# Side-chain changes in a minibinder against a restriction-modification specificity protein

The binder covers a helical surface near the C-terminus of its target, a type I restriction modification DNA specificity domain-containing protein from Pseudomonadota. Leucine, isoleucine and alanine side chains form a hydrophobic strip along this surface, with acidic residues near its middle and an arginine toward each end.

Target sequence: MNTYLSDYVDIQGGHPFRGSIPADPQGNAYALQIRDASPEGIADWAALTRTSLDAYKNIVWLRPGDIVFAARGQNNYALCLDEVPVPAVCSQYFFLLRVKSSALLPGFLAWQMNRQPAQRYFAKHAEGSDQIGIRRGVLEALPIAVPSIEQQQRIADLDKAAHEERKTLQALIHNRELQLDALAFALHNHSTR

The starting design is a 63-residue minibinder that lays its first helix along the strip and adds contacts from its second.

Starting sequence: MESELELQKEAVKVVRKYWRLLKKLLRDSGKEDLIEKEKKILRKRYKIVITNPELFEEIFEED

Co-folded model of the target and the binder:
Amino acid sequence: MNTYLSDYVDIQGGHPFRGSIPADPQGNAYALQIRDASPEGIADWAALTRTSLDAYKNIVWLRPGDIVFAARGQNNYALCLDEVPVPAVCSQYFFLLRVKSSALLPGFLAWQMNRQPAQRYFAKHAEGSDQIGIRRGVLEALPIAVPSIEQQQRIADLDKAAHEERKTLQALIHNRELQLDALAFALHNHSTR
Amino acid sequence: MESELELQKEAVKVVRKYWRLLKKLLRDSGKEDLIEKEKKILRKRYKIVITNPELFEEIFEED
């Protein structure tokens, strides 16, 4: 028996901007675009393009617990928004997913969507040759697992710890590159004097 | 540039937490037979970056 994403999640398209997003430093919204996000998160909410949505009546604002799914771009991934510190909407390159059941944790769902079973499903049903495109119907029909809340929380905690593990190990590697750069500068300065 | 030793100490805290959570998940899922396999994989991964031998051995110590 399969449980599908649409059984637990409301799926909406991103805000329907017409063409490029007009920058407005006095605007009432921040626009989350594909370039602003990655599976690792959003580096700088304040750097998002600020724009005015006064001409739109039915604005769907992002909120904590929302998942943005990159439906077009280089990779198809899900990002659970633990915080939304500015008034923000996501672009049409995303689907907005809202979990509609207390039986499913958003952080666990985003993790599941980023793992091989889901990613294999997306790869099989993707359209286009340059950028991978996932249609709403493909996303709605994604088979999902909904284990106990306790197991979901354990997996979400492990995933968060894996994130921190990666950051920390990358910092060590980066520090060693800096040490090698320092040595190279020292050798160069000695040679030129 | 932070002290290499201080960076390794911080890394040990982070990777120990990951290992503890992974072990708990494996035990709770009835997959205790995979703990030694996963430990071997993690030792290989961490040995590359956590080069202080005393700190490296702390990663997998029971507490």

All structures and outcomes described here are computed predictions, and none has been tested by experiment. Each mutant is made from, and compared with, the best design so far, called the baseline. Residues numbered 151 and above belong to the target.

## Ala11 to Glu, Lys24 to Glu and Val49 to Thr

Assuming the binder acquires Ala11 to Glu, Lys24 to Glu and Val49 to Thr, the complex is predicted to be less stable. Glu24 replaces a like-charge pairing with a salt bridge to target Arg154. However, Glu11, while hydrogen bonding to Thr168, brings its negative charge close to Glu165, and Thr49 loses valine's contact with Ile173. Either cost may outweigh the new salt bridge, and the starting design remains the baseline.

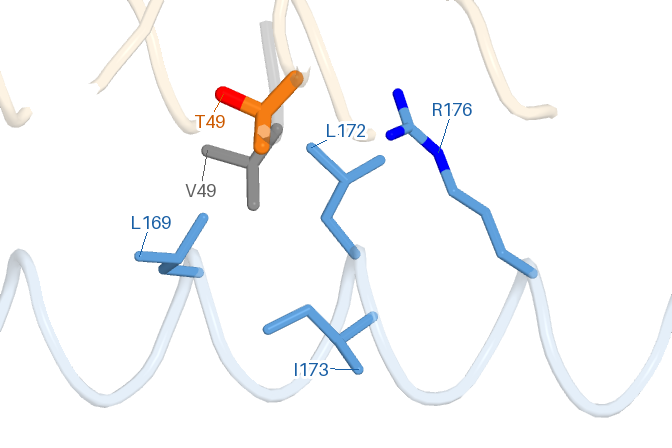
Val49 to Thr, with the old side chain in gray, the new one in orange and target Leu169, Leu172, Ile173 and Arg176 in blue. Only one of the repeated predictions is pictured each time, with dashes for its possible hydrogen bonds; a bond that most other predictions lack is treated as absent in the text.

## Ala11 to Gln

Ala11 to Gln merits attention because it impairs predicted binding. Alanine only grazes target Thr168 and Leu172, whereas glutamine packs against both and against Leu169, hydrogen bonding to Thr168 and the Leu169 backbone. Meanwhile, binder Tyr18 loses contact with Glu165, and Val49 with Ile173. The longer side chain seems to gain its contacts at the expense of packing elsewhere, and Ala11 is retained.

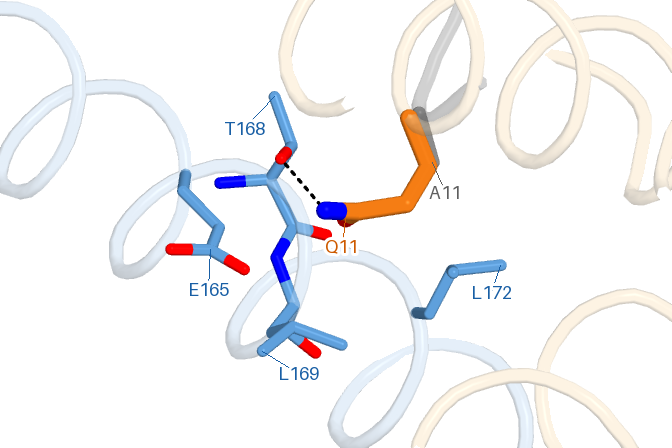
Ala11 to Gln beside target Glu165, Thr168, Leu169 and Leu172.

## Leu21 to Glu and Arg45 to Gly

When Leu21 changes to Glu and Arg45 to Gly, affinity is expected to decrease. Leu21 rests against target Asp157 and Leu158; glutamate keeps the leucine contact but sets one acid beside another. In the second helix, Gly45 gives up the salt bridge to Glu165. Both changes plausibly suit this acidic region poorly, although their effects cannot be separated, and neither is kept.

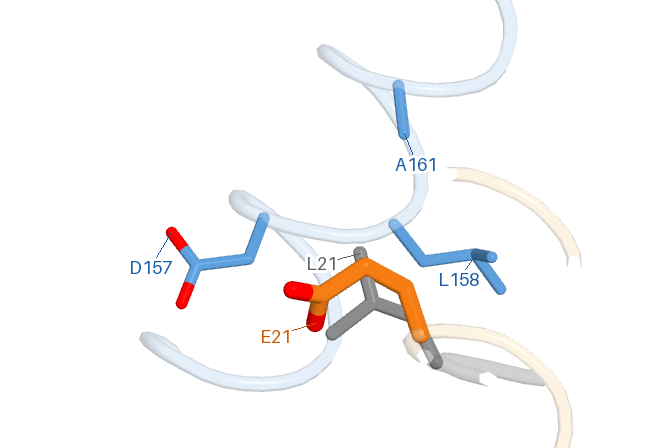
Leu21 to Glu beside target Asp157, Leu158 and Ala161.

## Met1 to His and Leu21 to Met

The joint effect of Met1 to His and Leu21 to Met is to leave predicted affinity about unchanged. His1 loses only a marginal contact with target Gln179. Met21 preserves the packing against Asp157 and Leu158 and also reaches Ala161, suggesting that another hydrophobic side chain of similar size can serve here. The baseline stands.

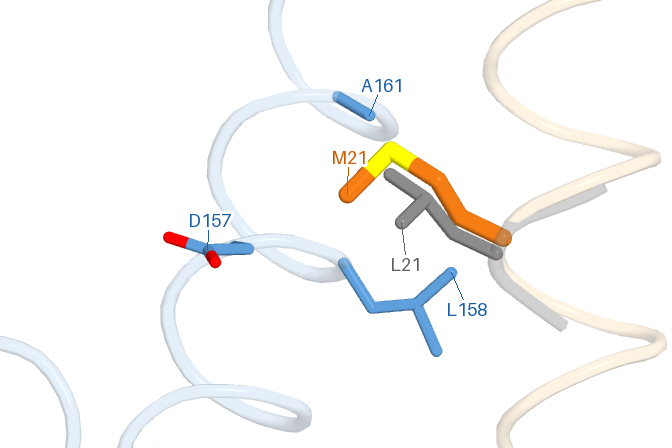
Leu21 to Met with target Asp157, Leu158 and Ala161.

## Val15 to Tyr and Ser29 to Glu

With Val15 to Tyr and Ser29 to Glu, the binder is predicted to hold the target more tightly. Valine scarcely reaches target Glu165 and Leu169, but tyrosine lies against both and against Thr168, hydrogen bonding to Thr168 and the Leu169 backbone. Further along the first helix, Glu29 turns a faint contact with Gln151 into a hydrogen bond.

Binder Arg45 also gains contact with Leu169, although Glu4 loses its salt bridge to Arg176, and Tyr46 and Val49 lose some packing. Better filling of the space at position 15 is a plausible source of the gain, but the mutant isolates neither change. Both enter the baseline.

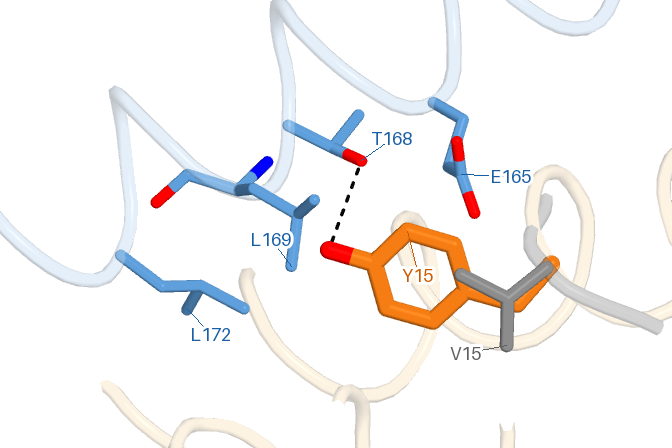
Val15 to Tyr beside target Glu165, Thr168, Leu169 and Leu172.

## Leu7 to Met

Computed affinity after Leu7 to Met stands above that of the baseline. Near the start of the first helix, methionine keeps leucine's contacts with target Leu172 and Asn175 and adds Ala171. Its flexible, unbranched chain probably follows this part of the strip more closely. Met7 is carried forward.

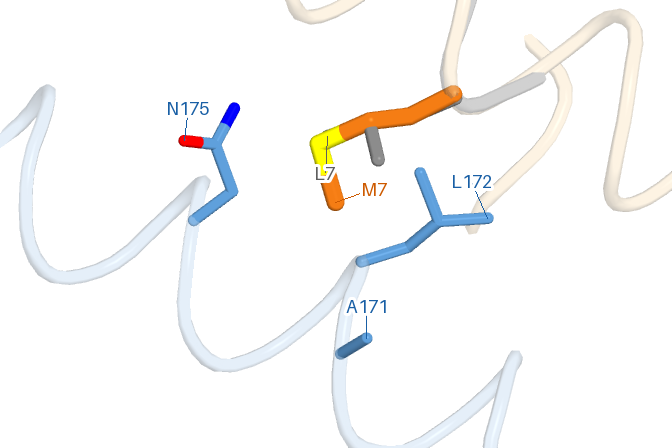
Leu7 to Met beside target Ala171, Leu172 and Asn175.

## Glu4 to Asn, Tyr15 to Phe and Asp28 to Ser

If the binder takes on Glu4 to Asn, Tyr15 to Phe and Asp28 to Ser, the modelled complex becomes more stable. Phe15 gives up tyrosine's hydrogen bonds but retains its packing and extends it to target Leu172. Ser28 exchanges a salt bridge with Arg154 for a hydrogen bond to Gln151, while still resting against the arginine. Asn4 loses the hydrogen bond to Asn175, and binder Val14 loses contact with Thr168.

A wholly nonpolar ring may suit the target's leucines better, although credit belongs to the combination. All three changes join the baseline.

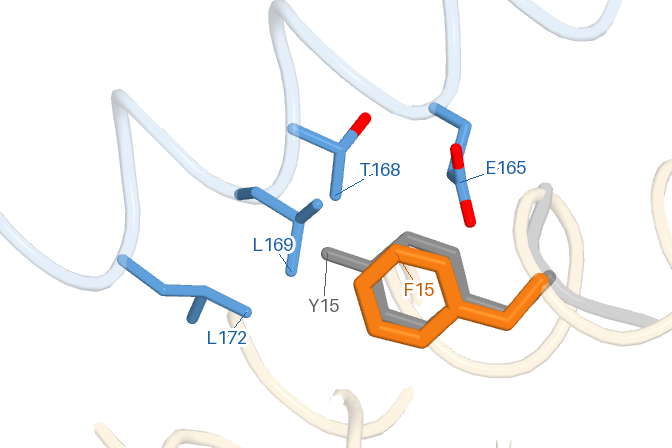
Tyr15 to Phe with target Glu165, Thr168, Leu169 and Leu172.

## Asn4 to Asp

Asn4 to Asp is of interest because it hardly moves predicted binding. Asparagine only brushes target Asn175 and Gln179, whereas aspartate hydrogen bonds to Asn175. At the edge of the interface, competition from water may leave such a bond with little net value. Asn4 stays.

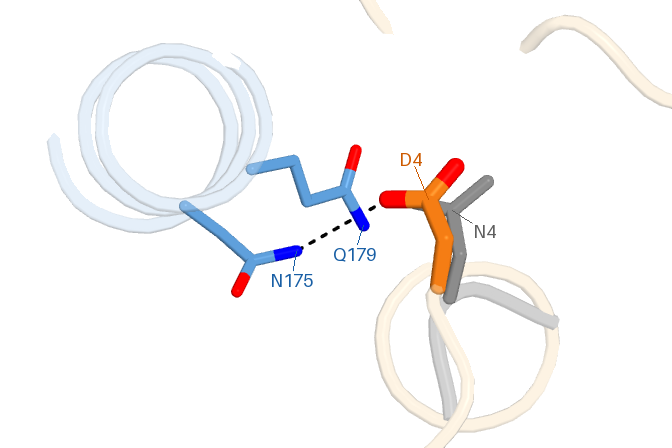
Asn4 to Asp beside target Asn175 and Gln179.

## Gln8 to Glu

Should Gln8 change to Glu, affinity is expected to stay about the same. The slight contact with target Leu172 disappears, and binder Asn4 gains a hydrogen bond to Gln179. Position 8 appears too peripheral in this baseline for the added charge to matter, and the change is not adopted.

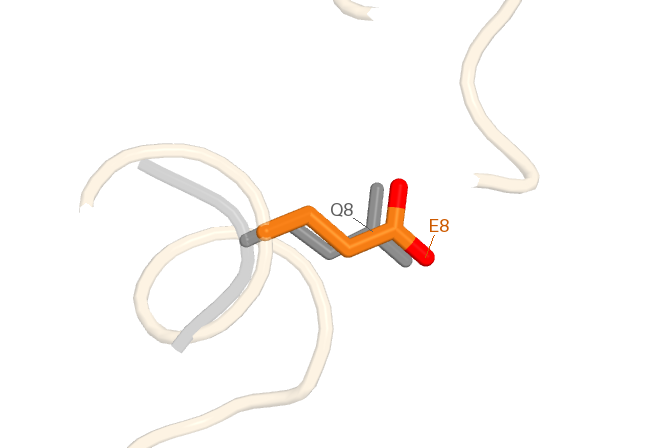
Gln8 to Glu, with no target residue near enough to be drawn.

## Ala11 to Trp and Ser28 to Trp

The effect of Ala11 to Trp together with Ser28 to Trp is to lower predicted affinity sharply. In the baseline, Ala11 sits against target Leu172, and Ser28 meets Gln151 and Arg154. The mutant cannot be placed reliably on the target, so its contacts offer no explanation. Crowding at position 11 would agree with the glutamine result, but either bulky ring could contribute. Both changes are discarded.

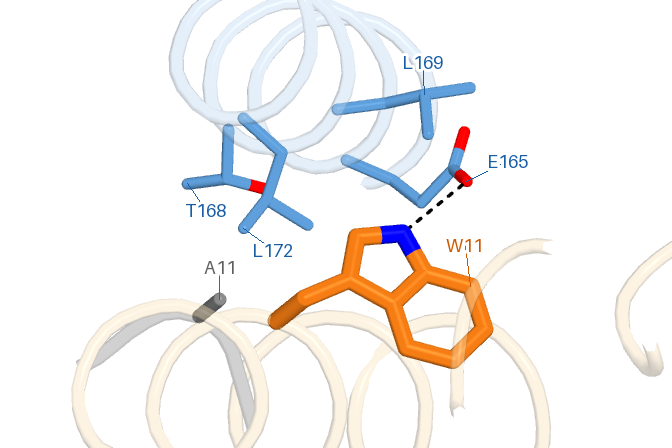
Ala11 to Trp with target Glu165, Thr168, Leu169 and Leu172.

## Tyr18 to His and Leu22 to Ile

With Tyr18 to His and Leu22 to Ile, the modelled binder appears to bind about as tightly as before. The smaller His18 ring loses target Leu158, keeps Ala161, Ala162 and Glu165, and adds a hydrogen bond to Glu165. Ile22 covers Leu158 as leucine does. The polar gain may offset the lost packing, and the baseline is unchanged.

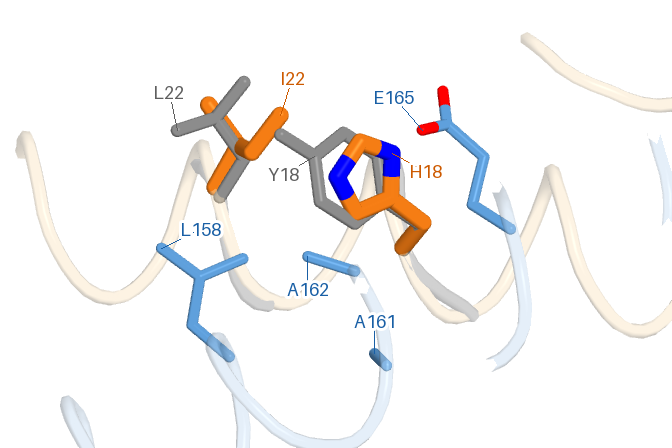
Tyr18 to His and Leu22 to Ile beside target Leu158, Ala161, Ala162 and Glu165.

## Met7 to Ile and Ala11 to Leu

Predicted affinity after Met7 to Ile and Ala11 to Leu falls far below that of the baseline. Both original residues touch target Leu172, but the mutant yields no trustworthy bound arrangement for comparison. Position 11 again seems intolerant of enlargement, even by a hydrophobic residue, although branched isoleucine may also fail to match the reach of Met7. Neither change is kept.

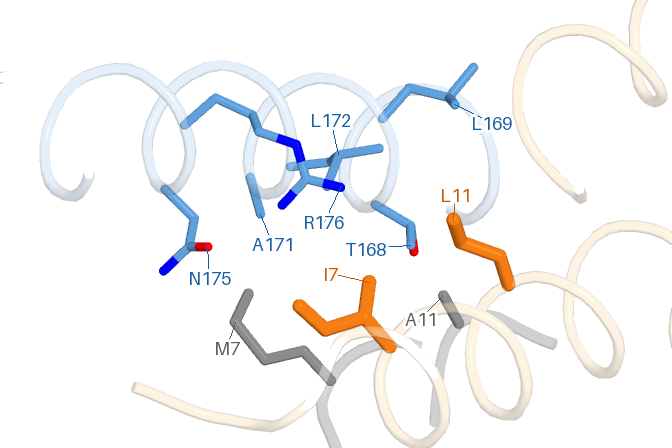
Met7 to Ile and Ala11 to Leu with target Thr168, Leu169, Ala171, Leu172, Asn175 and Arg176.

## Asn4 to Asp and Lys24 to Glu

Assuming the binder acquires Asn4 to Asp and Lys24 to Glu, the complex is predicted to be about as stable as before. Asp4 again hydrogen bonds to target Asn175. Lys24 lies against Arg154, whereas Glu24 only skims it and forms no salt bridge in this background, which may be why the complementary charge brings no benefit. The baseline stands.

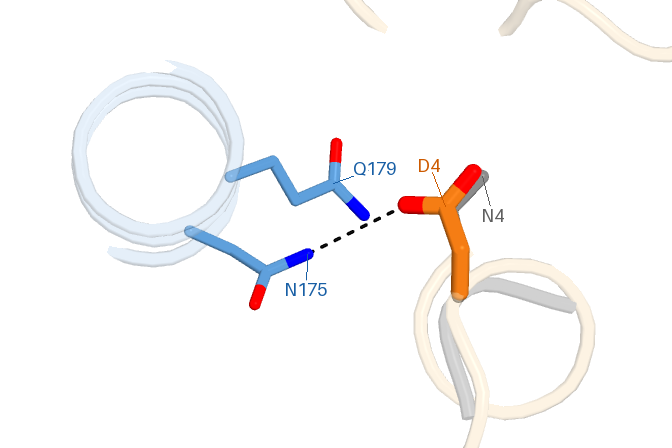
Asn4 to Asp with target Asn175 and Gln179.

## Ile50 to Gly

Ile50 to Gly deserves note because it leaves predicted binding essentially unaltered. This loop position trades a glancing contact with target Leu172 for one with Arg176, while binder Val49 gains packing against Ile173. The isoleucine side chain apparently adds little to the interface, but it remains in the baseline.

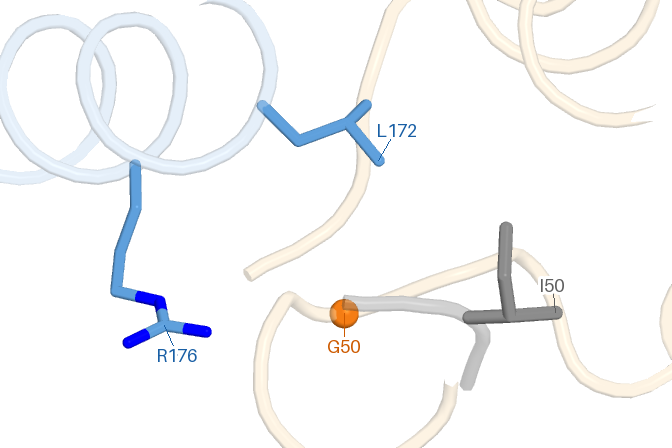
Ile50 to Gly beside target Leu172 and Arg176.

## Glu29 to Ile

When Glu29 changes to Ile, affinity is expected to hold roughly steady. The hydrogen bond to target Gln151 gives way to a marginal contact, so that bond seems dispensable. This hints that position 15 matters more in the earlier pairing of Val15 to Tyr with Ser29 to Glu. Glu29 is retained.

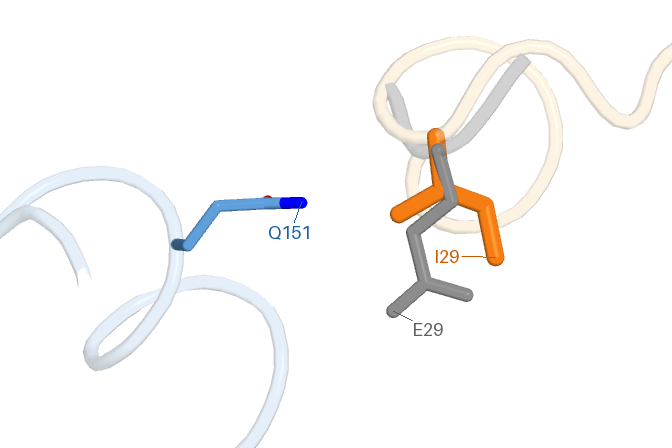
Glu29 to Ile beside target Gln151.

## Glu29 to Gln and Tyr46 to Arg

The consequence of Glu29 to Gln with Tyr46 to Arg is a large drop in predicted affinity. Gln29 loses the hydrogen bond to target Gln151, but so does the tolerated isoleucine, which points toward position 46. In the baseline, Tyr46 hydrogen bonds to Glu165 and packs against it and Leu169. Arg46 forms a salt bridge with Glu165 but leaves Leu169, and neighbouring binder Arg45 loses its contacts with both.

The adjacent arginines may compete for one carboxylate at the cost of hydrophobic packing. Binder Lys24 also comes close to the like charge of Arg154. Neither change is adopted.

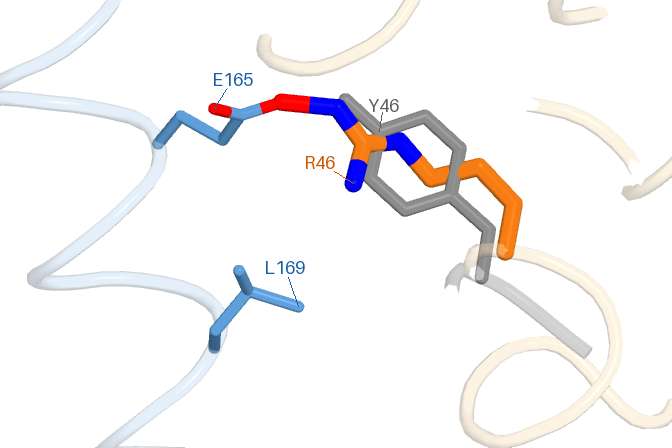
Tyr46 to Arg beside target Glu165 and Leu169.

## Phe15 to Leu

With Phe15 to Leu, the binder is predicted to bind about as tightly as the baseline. Leucine keeps target Glu165 and Leu169 but loses Thr168 and Leu172, while binder Val49 shifts from Leu169 to Ile173. A sizeable hydrophobic side chain therefore seems sufficient here, even without a ring. Phe15 stays.

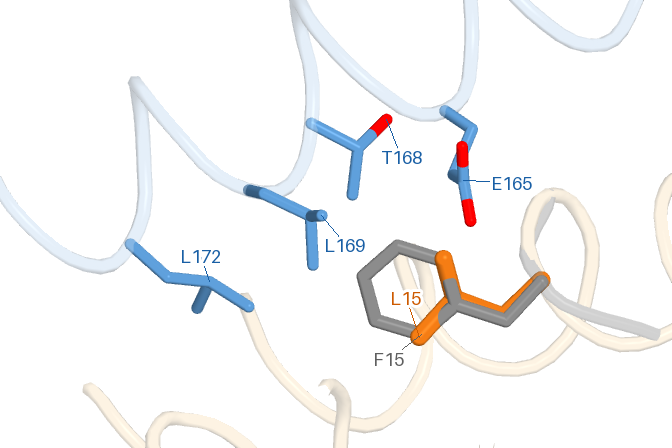
Phe15 to Leu with target Glu165, Thr168, Leu169 and Leu172.

## Glu4 to Asn, Leu7 to Met, Val15 to Phe, Asp28 to Ser and Ser29 to Glu

The best design overall carries these five changes, and its predicted binding is far better than that of the starting design, with a confidently modelled interface.

Final sequence: MESNLEMQKEAVKVFRKYWRLLKKLLRSEGKEDLIEKEKKILRKRYKIVITNPELFEEIFEED

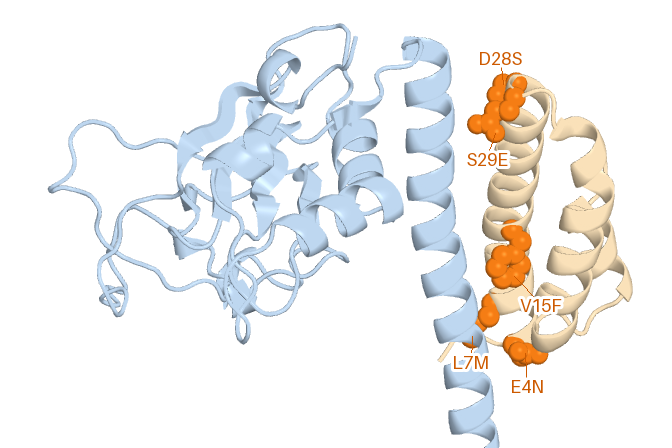
The whole final complex, with the target in pale blue, the binder in pale orange and the side chains that differ from the start as orange spheres.

## What the target asks of a binder

The predictions favor a largely hydrophobic face on the binder's first helix. Methionine at position 7 reaches target Ala171 and Leu172, a small alanine at 11 fits against Leu172, and phenylalanine or leucine at 15 covers Glu165 and Leu169. Binder Val14, Tyr18, Leu21, Leu22 and Leu25 continue this face toward target Ile155, with Met21 or the pairing of His18 and Ile22 tolerated. On the second helix, the favored arrangement has Arg45 and Tyr46 sharing target Glu165 and Leu169, with nonpolar Val49 alongside. Serine is compatible with position 28, while positions 4, 8, 24, 29 and 50 allow some latitude.

The predictions argue most consistently against enlarging Ala11. With less certainty, because the changes come in pairs, they also disfavor an acid at 21 beside target Asp157, removal of Arg45 and arginine in place of Tyr46. Across this surface, they favor well-fitted packing more reliably than an additional hydrogen bond or salt bridge.